# Shaping a nanobody against RimM

This site poses a problem of mixed chemistry. Leucines, isoleucines and valines on the target's helices and strands offer surfaces to bury, but they lie among glutamines and charged side chains that need water or a polar partner. A binder has to accommodate both.

The target is the 16S rRNA processing protein RimM from Bacillota, possibly a single domain of it: MDKITIIRRIKVKAIVTERLKQELVQQIQEGIKKMEMELSFLEQRNKKALTELTLKASPQVQAVREQFEWEKKKREEGKATLLEQLKKINVLEEGQEVLQGEVEGPVEIKLGDSWDGVLDKEIVIKDGVVVNIR

The starting binder is a nanobody (VHH) of 119 residues: QVQLVESGGGLVQAGGSLRLSCAASGYTFIISAMGWYRQAPGKERELVAGIYRSSGRTYYADSVKGRFTISRDNAKNTVYLQMNSLKPEDTAVYYCAAKNFLLNIFLYWGQGTQVTVSS

In silico complex, binder last:
């Protein structure tokens, strides 16, 4: 018997490429612009409504103010999340390896294999192509 | 550069079934999970089901457990949502969404497909 198969959990790492970074930055920037537009529209709409209710001394003014603040907070939190993601992408260096995930599957061990090589196997991918198995 | 295209929506009677499809194209290597959200008129968008690309692990909203099944065909970059025992409360626009492996957020969205369940 020259070989045996064992089951391993193997890390999958991806190489950061210019294409990967450009795709992510572009999509995040579009999301940020959308949130900014929604915030601007929300401010204009509610400023007008709150002014009218305040002039009337309406008992509804506090409820409208609270709904506006909730809507504003939700969008500000979304924008802040996207800004933090953009910072993470901008500090990634091309060629850097980042964890993509893990897979579980059979790994063949044969006579002559390095035992450390069996224990430390990783899969490295670049733009969807396996480029290293170590 | 990732595009998501939904299909399979329509009108169905309560108790019926529909199968939604979502095909991903473009730079799909970065996708780590795909799933479905829905939004009824006047309501917030809510998660329905998701599936991880590498592990195949699935997750469901409580309101659809036992009735909806998500599955995948990784070779086609496609996920499916089998919706059984449909109720009028399932009426909504269903959106396909995807996460990338670098961020833990749904960054990619389809344009949506209407599902209407009549009583």

Numbering runs sequentially along each chain and follows no antibody scheme, and every replacement is in the binder. No assay stands behind what follows: the structures are computed, and so is each outcome.

## CDR1 and CDR3

Problem: How does the starting design respond to Y27L/L103F, in CDR1 and CDR3?

Solution: It comes out behind in the prediction. Originally, binder Y27 rests against target R19, L20 and E23 and hydrogen-bonds to D127, while binder L103 meets target I28 and Q85. Leucine cannot supply that hydrogen bond, but the variant has no reliable placement, and neither replacement can be singled out.

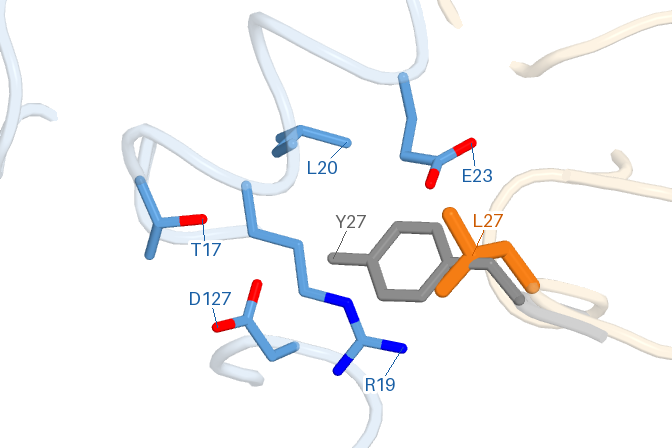
Y27L near target R19, L20, E23 and D127, with the old side chain gray, the new one orange and target residues blue. Each close-up shows one of several predicted models, with close polar atoms joined by dashes; the discussion ignores those that don't recur across predictions.

Problem: What if L103F is paired with F29Y in CDR1?

Solution: This is a predicted gain, and the pair becomes the running best. Binder Y29 keeps target D127 and G128 but gives up A14 and I125. Binder F103 trades target I28 for K88 and I89 while keeping Q85, and binder Q1 gains a hydrogen bond to target E30. A broad ring could suit this helix by covering both isoleucine and the carbon stem of lysine, though the credit belongs to the pair.

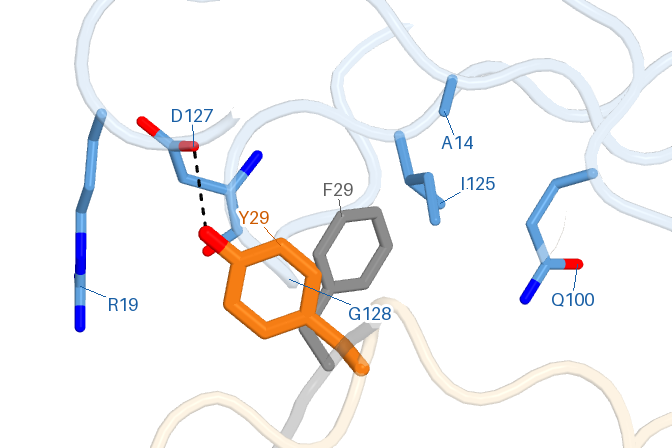
F29Y with target A14, I125, D127 and G128.

Problem: What does F101M do in CDR3?

Solution: The prediction puts it behind the running best. Binder F101 touches target A14, L20, V98 and Q100, whereas methionine keeps only A14 and Q100. A thin, flexible chain apparently covers this nonpolar patch less well than a flat ring.

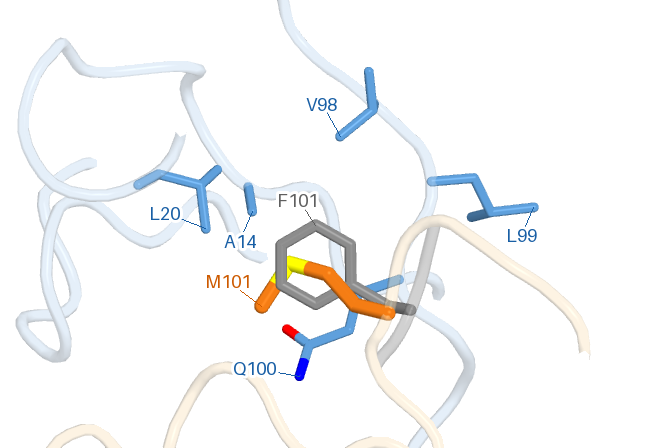
F101M beside target A14, L20, V98 and Q100.

Problem: And F101M/L102F, which changes two neighbours in CDR3?

Solution: The result is a predicted loss. In the running best, binder L102 lies against target L24 and V98, next to the patch under F101. The variant cannot be placed with confidence, so it does not show what a ring at 102 would touch.

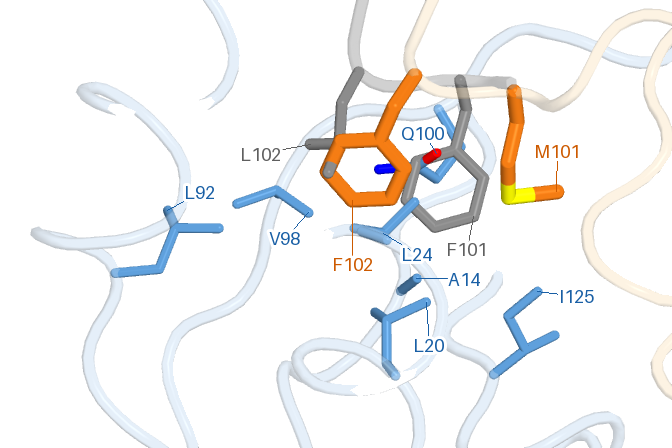
F101M/L102F with target A14, L20, L24, V98 and Q100.

Problem: How does L102V fare?

Solution: It comes out ahead in the prediction and is carried forward. Valine keeps target L24 but lets go of V98, and binder F103 now reaches target I28. Hydrogen bonds from binder Q1 to target Q26 and from binder Y27 to target D127 disappear. The shorter side chain may let its neighbour settle against the helix, although the contacts alone do not clearly favor it.

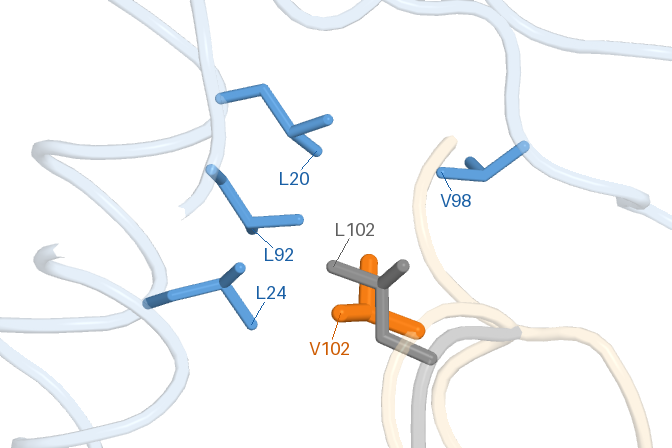
L102V near target L20, L24, L92 and V98.

## CDR2 and the neighbouring loops

Problem: What follows from R53L/F101M, in CDR2 and CDR3?

Solution: A large predicted loss follows, with no dependable binding geometry. Binder R53 has no lasting target contact in the running best, while F101 covers target A14, L20, V98 and Q100. Methionine has already fared poorly there, but this pair cannot apportion the cost.

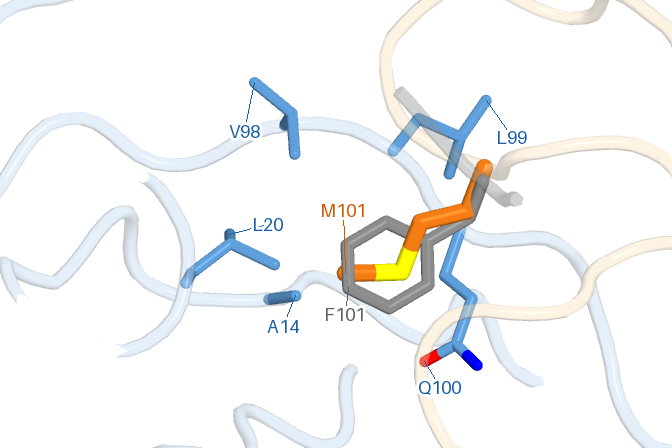
F101M with target A14, L20, V98, L99 and Q100.

Problem: Where does S55R/I105Y, also in CDR2 and CDR3, end up?

Solution: It falls far behind in the prediction. Binder S55 has been making a backbone-to-backbone hydrogen bond with target strand residue E102, and binder I105 leaning on target helix residue Q85. Both replacements add bulk and might crowd these sites, but the variant's placement is too uncertain to tell.

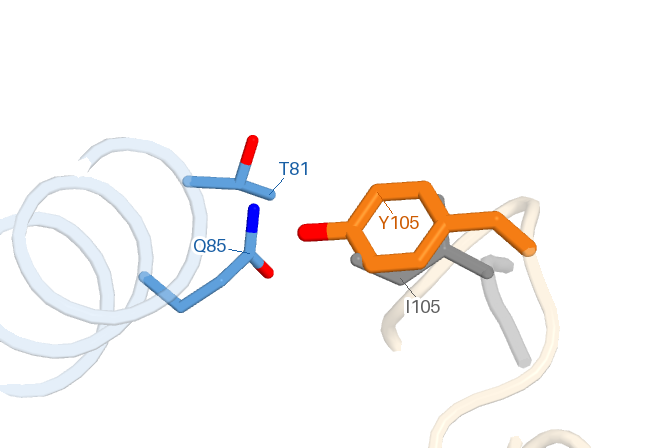
I105Y near target T81 and Q85, with the variant laid onto the earlier design's pose.

Problem: What is the effect of Y27R/S54L, in CDR1 and CDR2?

Solution: The predicted loss is large. Binder R27 forms a salt bridge with target E23, but it gives up the tyrosine's packing against R19 and L20 and brings positive charge close to R19. Binder L54 exchanges serine's hydrogen bond to target Q100 for contact with V12, Q100, G101 and V103. Binder I30 also leaves target L20. Repulsion and lost packing plausibly outweigh the new contacts.

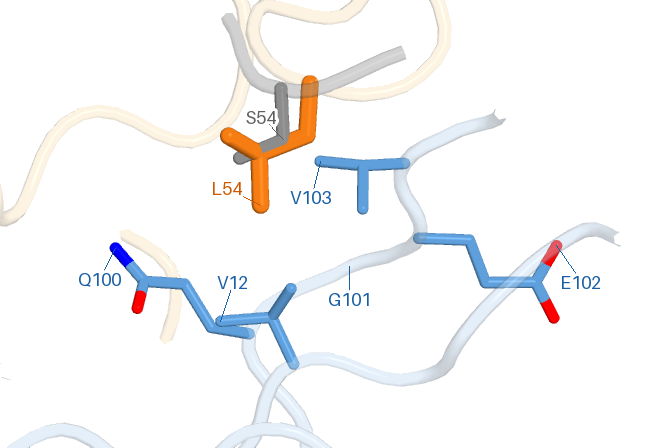
S54L against target V12, Q100, G101 and V103.

Problem: How does F101M behave alone, now that valine is its neighbour?

Solution: It comes out far behind in the prediction. Methionine again loses target L20 and V98, and binder F103 slips off target I28, although binder Y27 regains its hydrogen bond to target D127. Since V102 does not reach target V98 either, the loop may depend more heavily on the ring at 101.

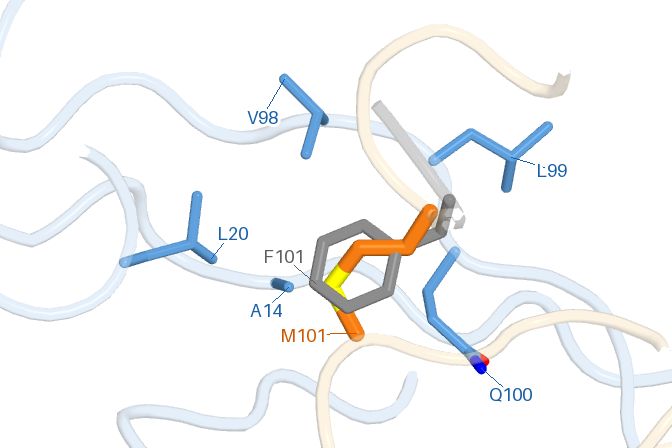
F101M near target A14, L20, V98 and Q100.

## Along CDR3 and CDR1

Problem: What does F101N/L107G do to CDR3?

Solution: It brings a large predicted loss, and no convincing complex emerges. Asparagine is small and polar, an unlikely substitute for the ring over target A14, L20 and V98. Binder L107 only grazes target L82, but glycine could loosen the loop, so both replacements may contribute.

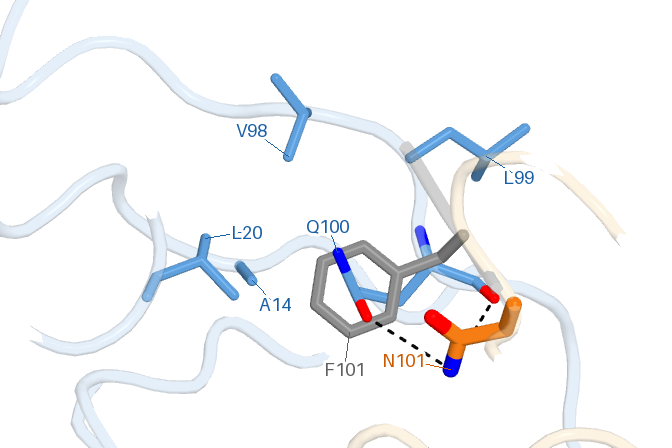
F101N with target A14, L20, V98 and Q100.

Problem: What happens with I30R in CDR1?

Solution: The variant trails the running best in the prediction. Binder I30 sits against target L20 and L24, whereas arginine forms a salt bridge with E23, and the binder shifts. Binder Y27 leaves target R19 and L20, while binder Y29 gains target V12, Q100 and a backbone-to-backbone hydrogen bond with E102. These new contacts seem not to repay the lost nonpolar packing.

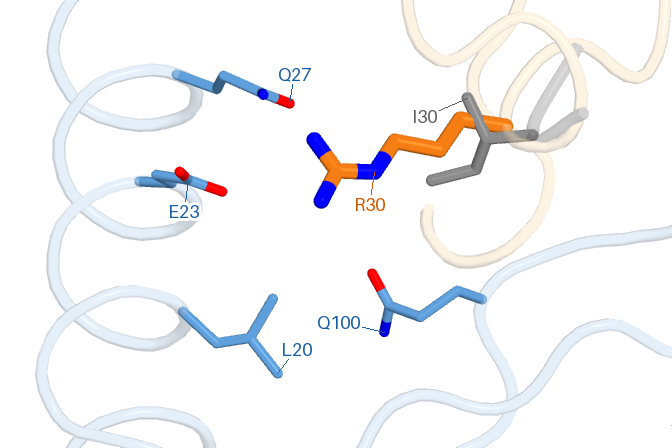
I30R near target L20, E23, Q27 and Q100, with the old binder laid onto the new pose.

Problem: How does I31L/V102L, in CDR1 and CDR3, compare?

Solution: This is a predicted loss. Either side chain at binder position 31 only brushes target Q100. Binder L102 recovers target V98 alongside L24, and binder S54 loses its hydrogen bond to target Q100. The result agrees with the earlier preference for valine over leucine, though I31L is not separated out and the contacts give no clear cause.

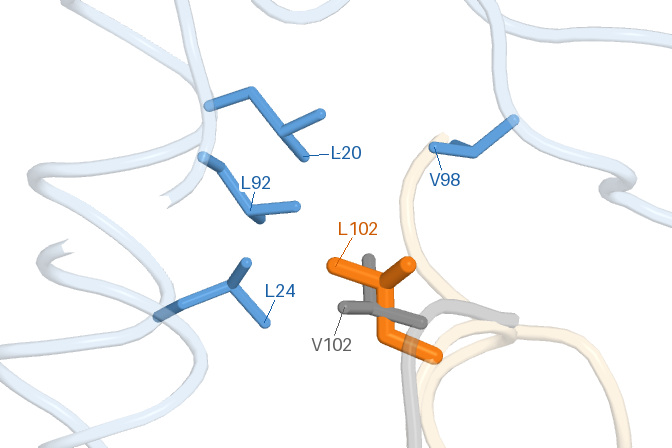
V102L with target L20, L24, L92 and V98.

## The loops facing the strands and helices

Problem: What does R53L do by itself in CDR2?

Solution: The prediction places it far behind. Neither arginine nor leucine holds a target contact here. Binder F103 loses target K88, but several hydrogen bonds appear elsewhere, so the contacts do not explain the drop. An indirect effect on loop shape is possible.

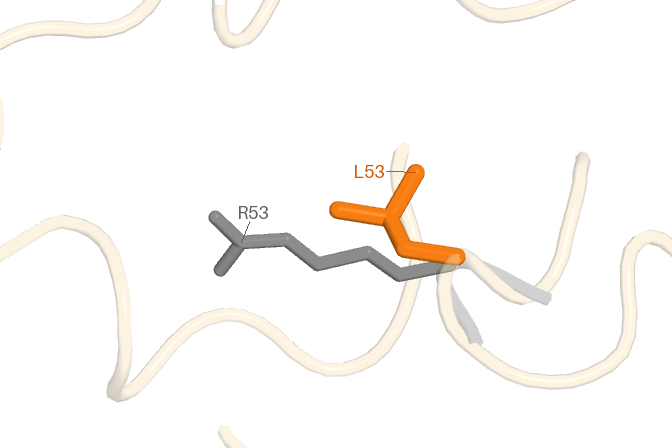
R53L, with no target residue close enough to be drawn.

Problem: What comes of F101G/V102F in CDR3?

Solution: The outcome is a large predicted loss, with the binder's position left uncertain. Glycine removes the side chain that covers target A14, L20, V98 and Q100 and adds backbone freedom. A ring next door, where valine touches target L24, does not make up for it in this variant.

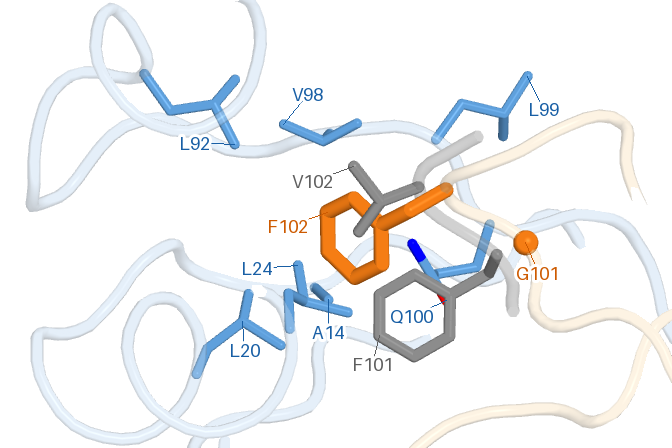
F101G/V102F near target A14, L20, L24, V98 and Q100.

Problem: And if V102F is combined with I30R?

Solution: The pair comes out ahead in the prediction and becomes the running best. The binder shifts much as it does with I30R alone, taking Y29 to target V12, Q100 and E102. Binder R30 only skims target Q27 and Q100, but binder F102 extends beyond target L24 to K88, L92 and V98. Because I30R alone falls behind, V102F makes the difference in this background, probably by filling the largely nonpolar space between helices and strand. Whether it would help without R30 is untested.

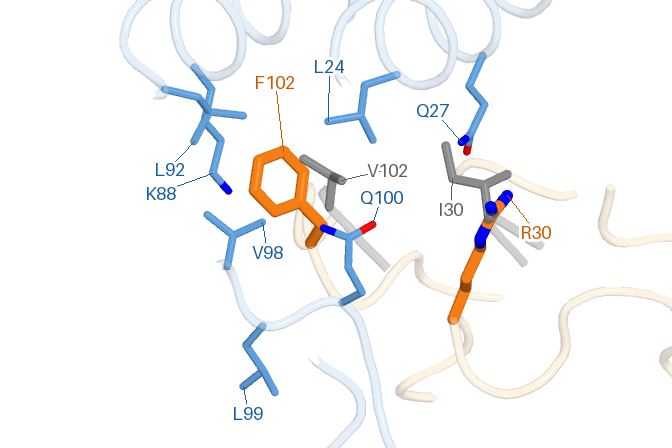
I30R/V102F with target L24, Q27, K88, L92, V98 and Q100.

Problem: How does S54D/I105S, in CDR2 and CDR3, fare?

Solution: It is a predicted loss. Binder D54 touches target R9 as serine does, with no salt bridge despite the opposite charges. Binder S105 gives up isoleucine's contact with target Q85 and just grazes L82. Binder R30 and E44 gain salt bridges to target E23 and R45, but binder E44 leaves target W70 and binder F102 leaves target L92. Packing again appears to matter more than added charge pairs.

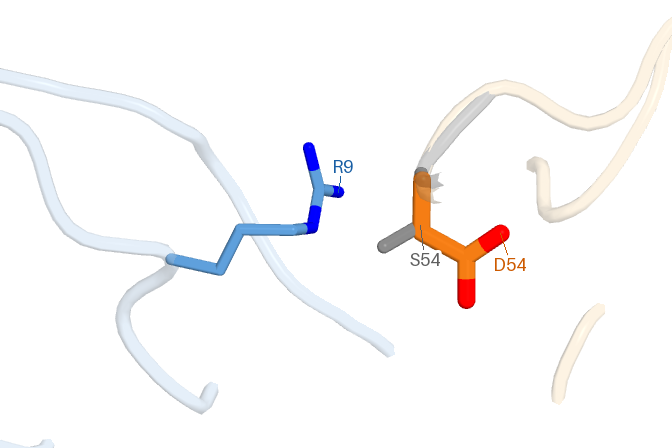
S54D beside target R9, with the old binder laid onto the new pose.

Problem: What does F101S/L107M do in CDR3?

Solution: It comes out behind in the prediction. In the shifted pose, binder F101 lies along the target strand from L99 to E102, whereas serine merely brushes Q100 and G101. Binder M107 makes firmer contact with target Q27 and L82, and binder R72 approaches the like-charged target R9. Losing the ring is a likely cost, though it is not isolated here.

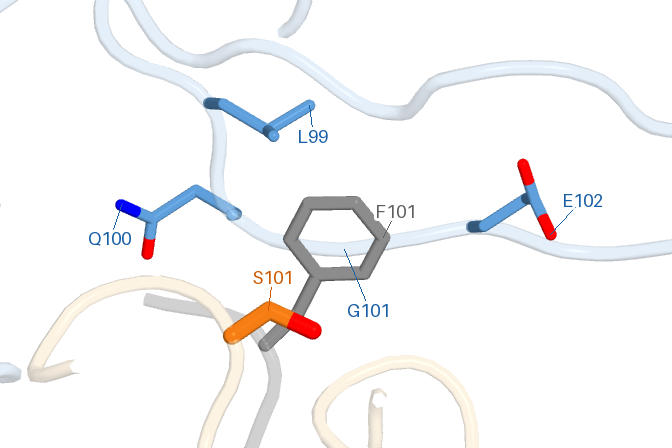
F101S with target L99, Q100, G101 and E102.

## The interface as a whole

The best design overall carries F29Y/I30R/L102F/L103F relative to the start. It comes out far ahead of the starting design in the prediction, with a moderately confident interface.

Its sequence is: QVQLVESGGGLVQAGGSLRLSCAASGYTYRISAMGWYRQAPGKERELVAGIYRSSGRTYYADSVKGRFTISRDNAKNTVYLQMNSLKPEDTAVYYCAAKNFFFNIFLYWGQGTQVTVSS

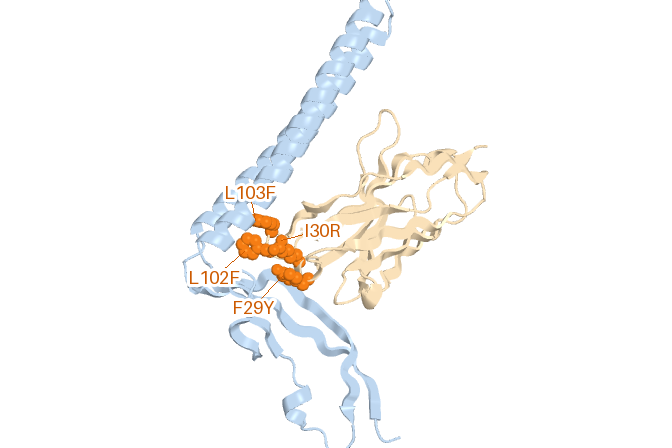
The whole final complex, with the target pale blue, the binder pale orange and the side chains that differ from the start as orange spheres.

The predictions favor three consecutive aromatic rings in the binder's CDR3. F101 covers the target strand from L99 to E102, F102 sits among target L24, K88, L92 and V98, and F103 meets target L24, I28, Q85 and I89. The ring at 102 is favored only in the company of R30 and F101.

Around this core, binder Y29 lays its ring against target V12 and Q100 and bonds through its backbone to E102. Binder I105 offers a nonpolar side chain to target Q85, and the small S54 sits by target R9. Polar groups complete the edge: binder Y108 hydrogen-bonds to target Q27, framework N74 to target E104, and framework E44 pairs with target K74 beside W70.

The predictions argue against smaller or more flexible side chains at binder position 101, where every variant with a replacement falls behind. They also disfavor leucine in place of R53, even though that residue holds no target contact, and give no support to trading nonpolar packing for a salt bridge alone.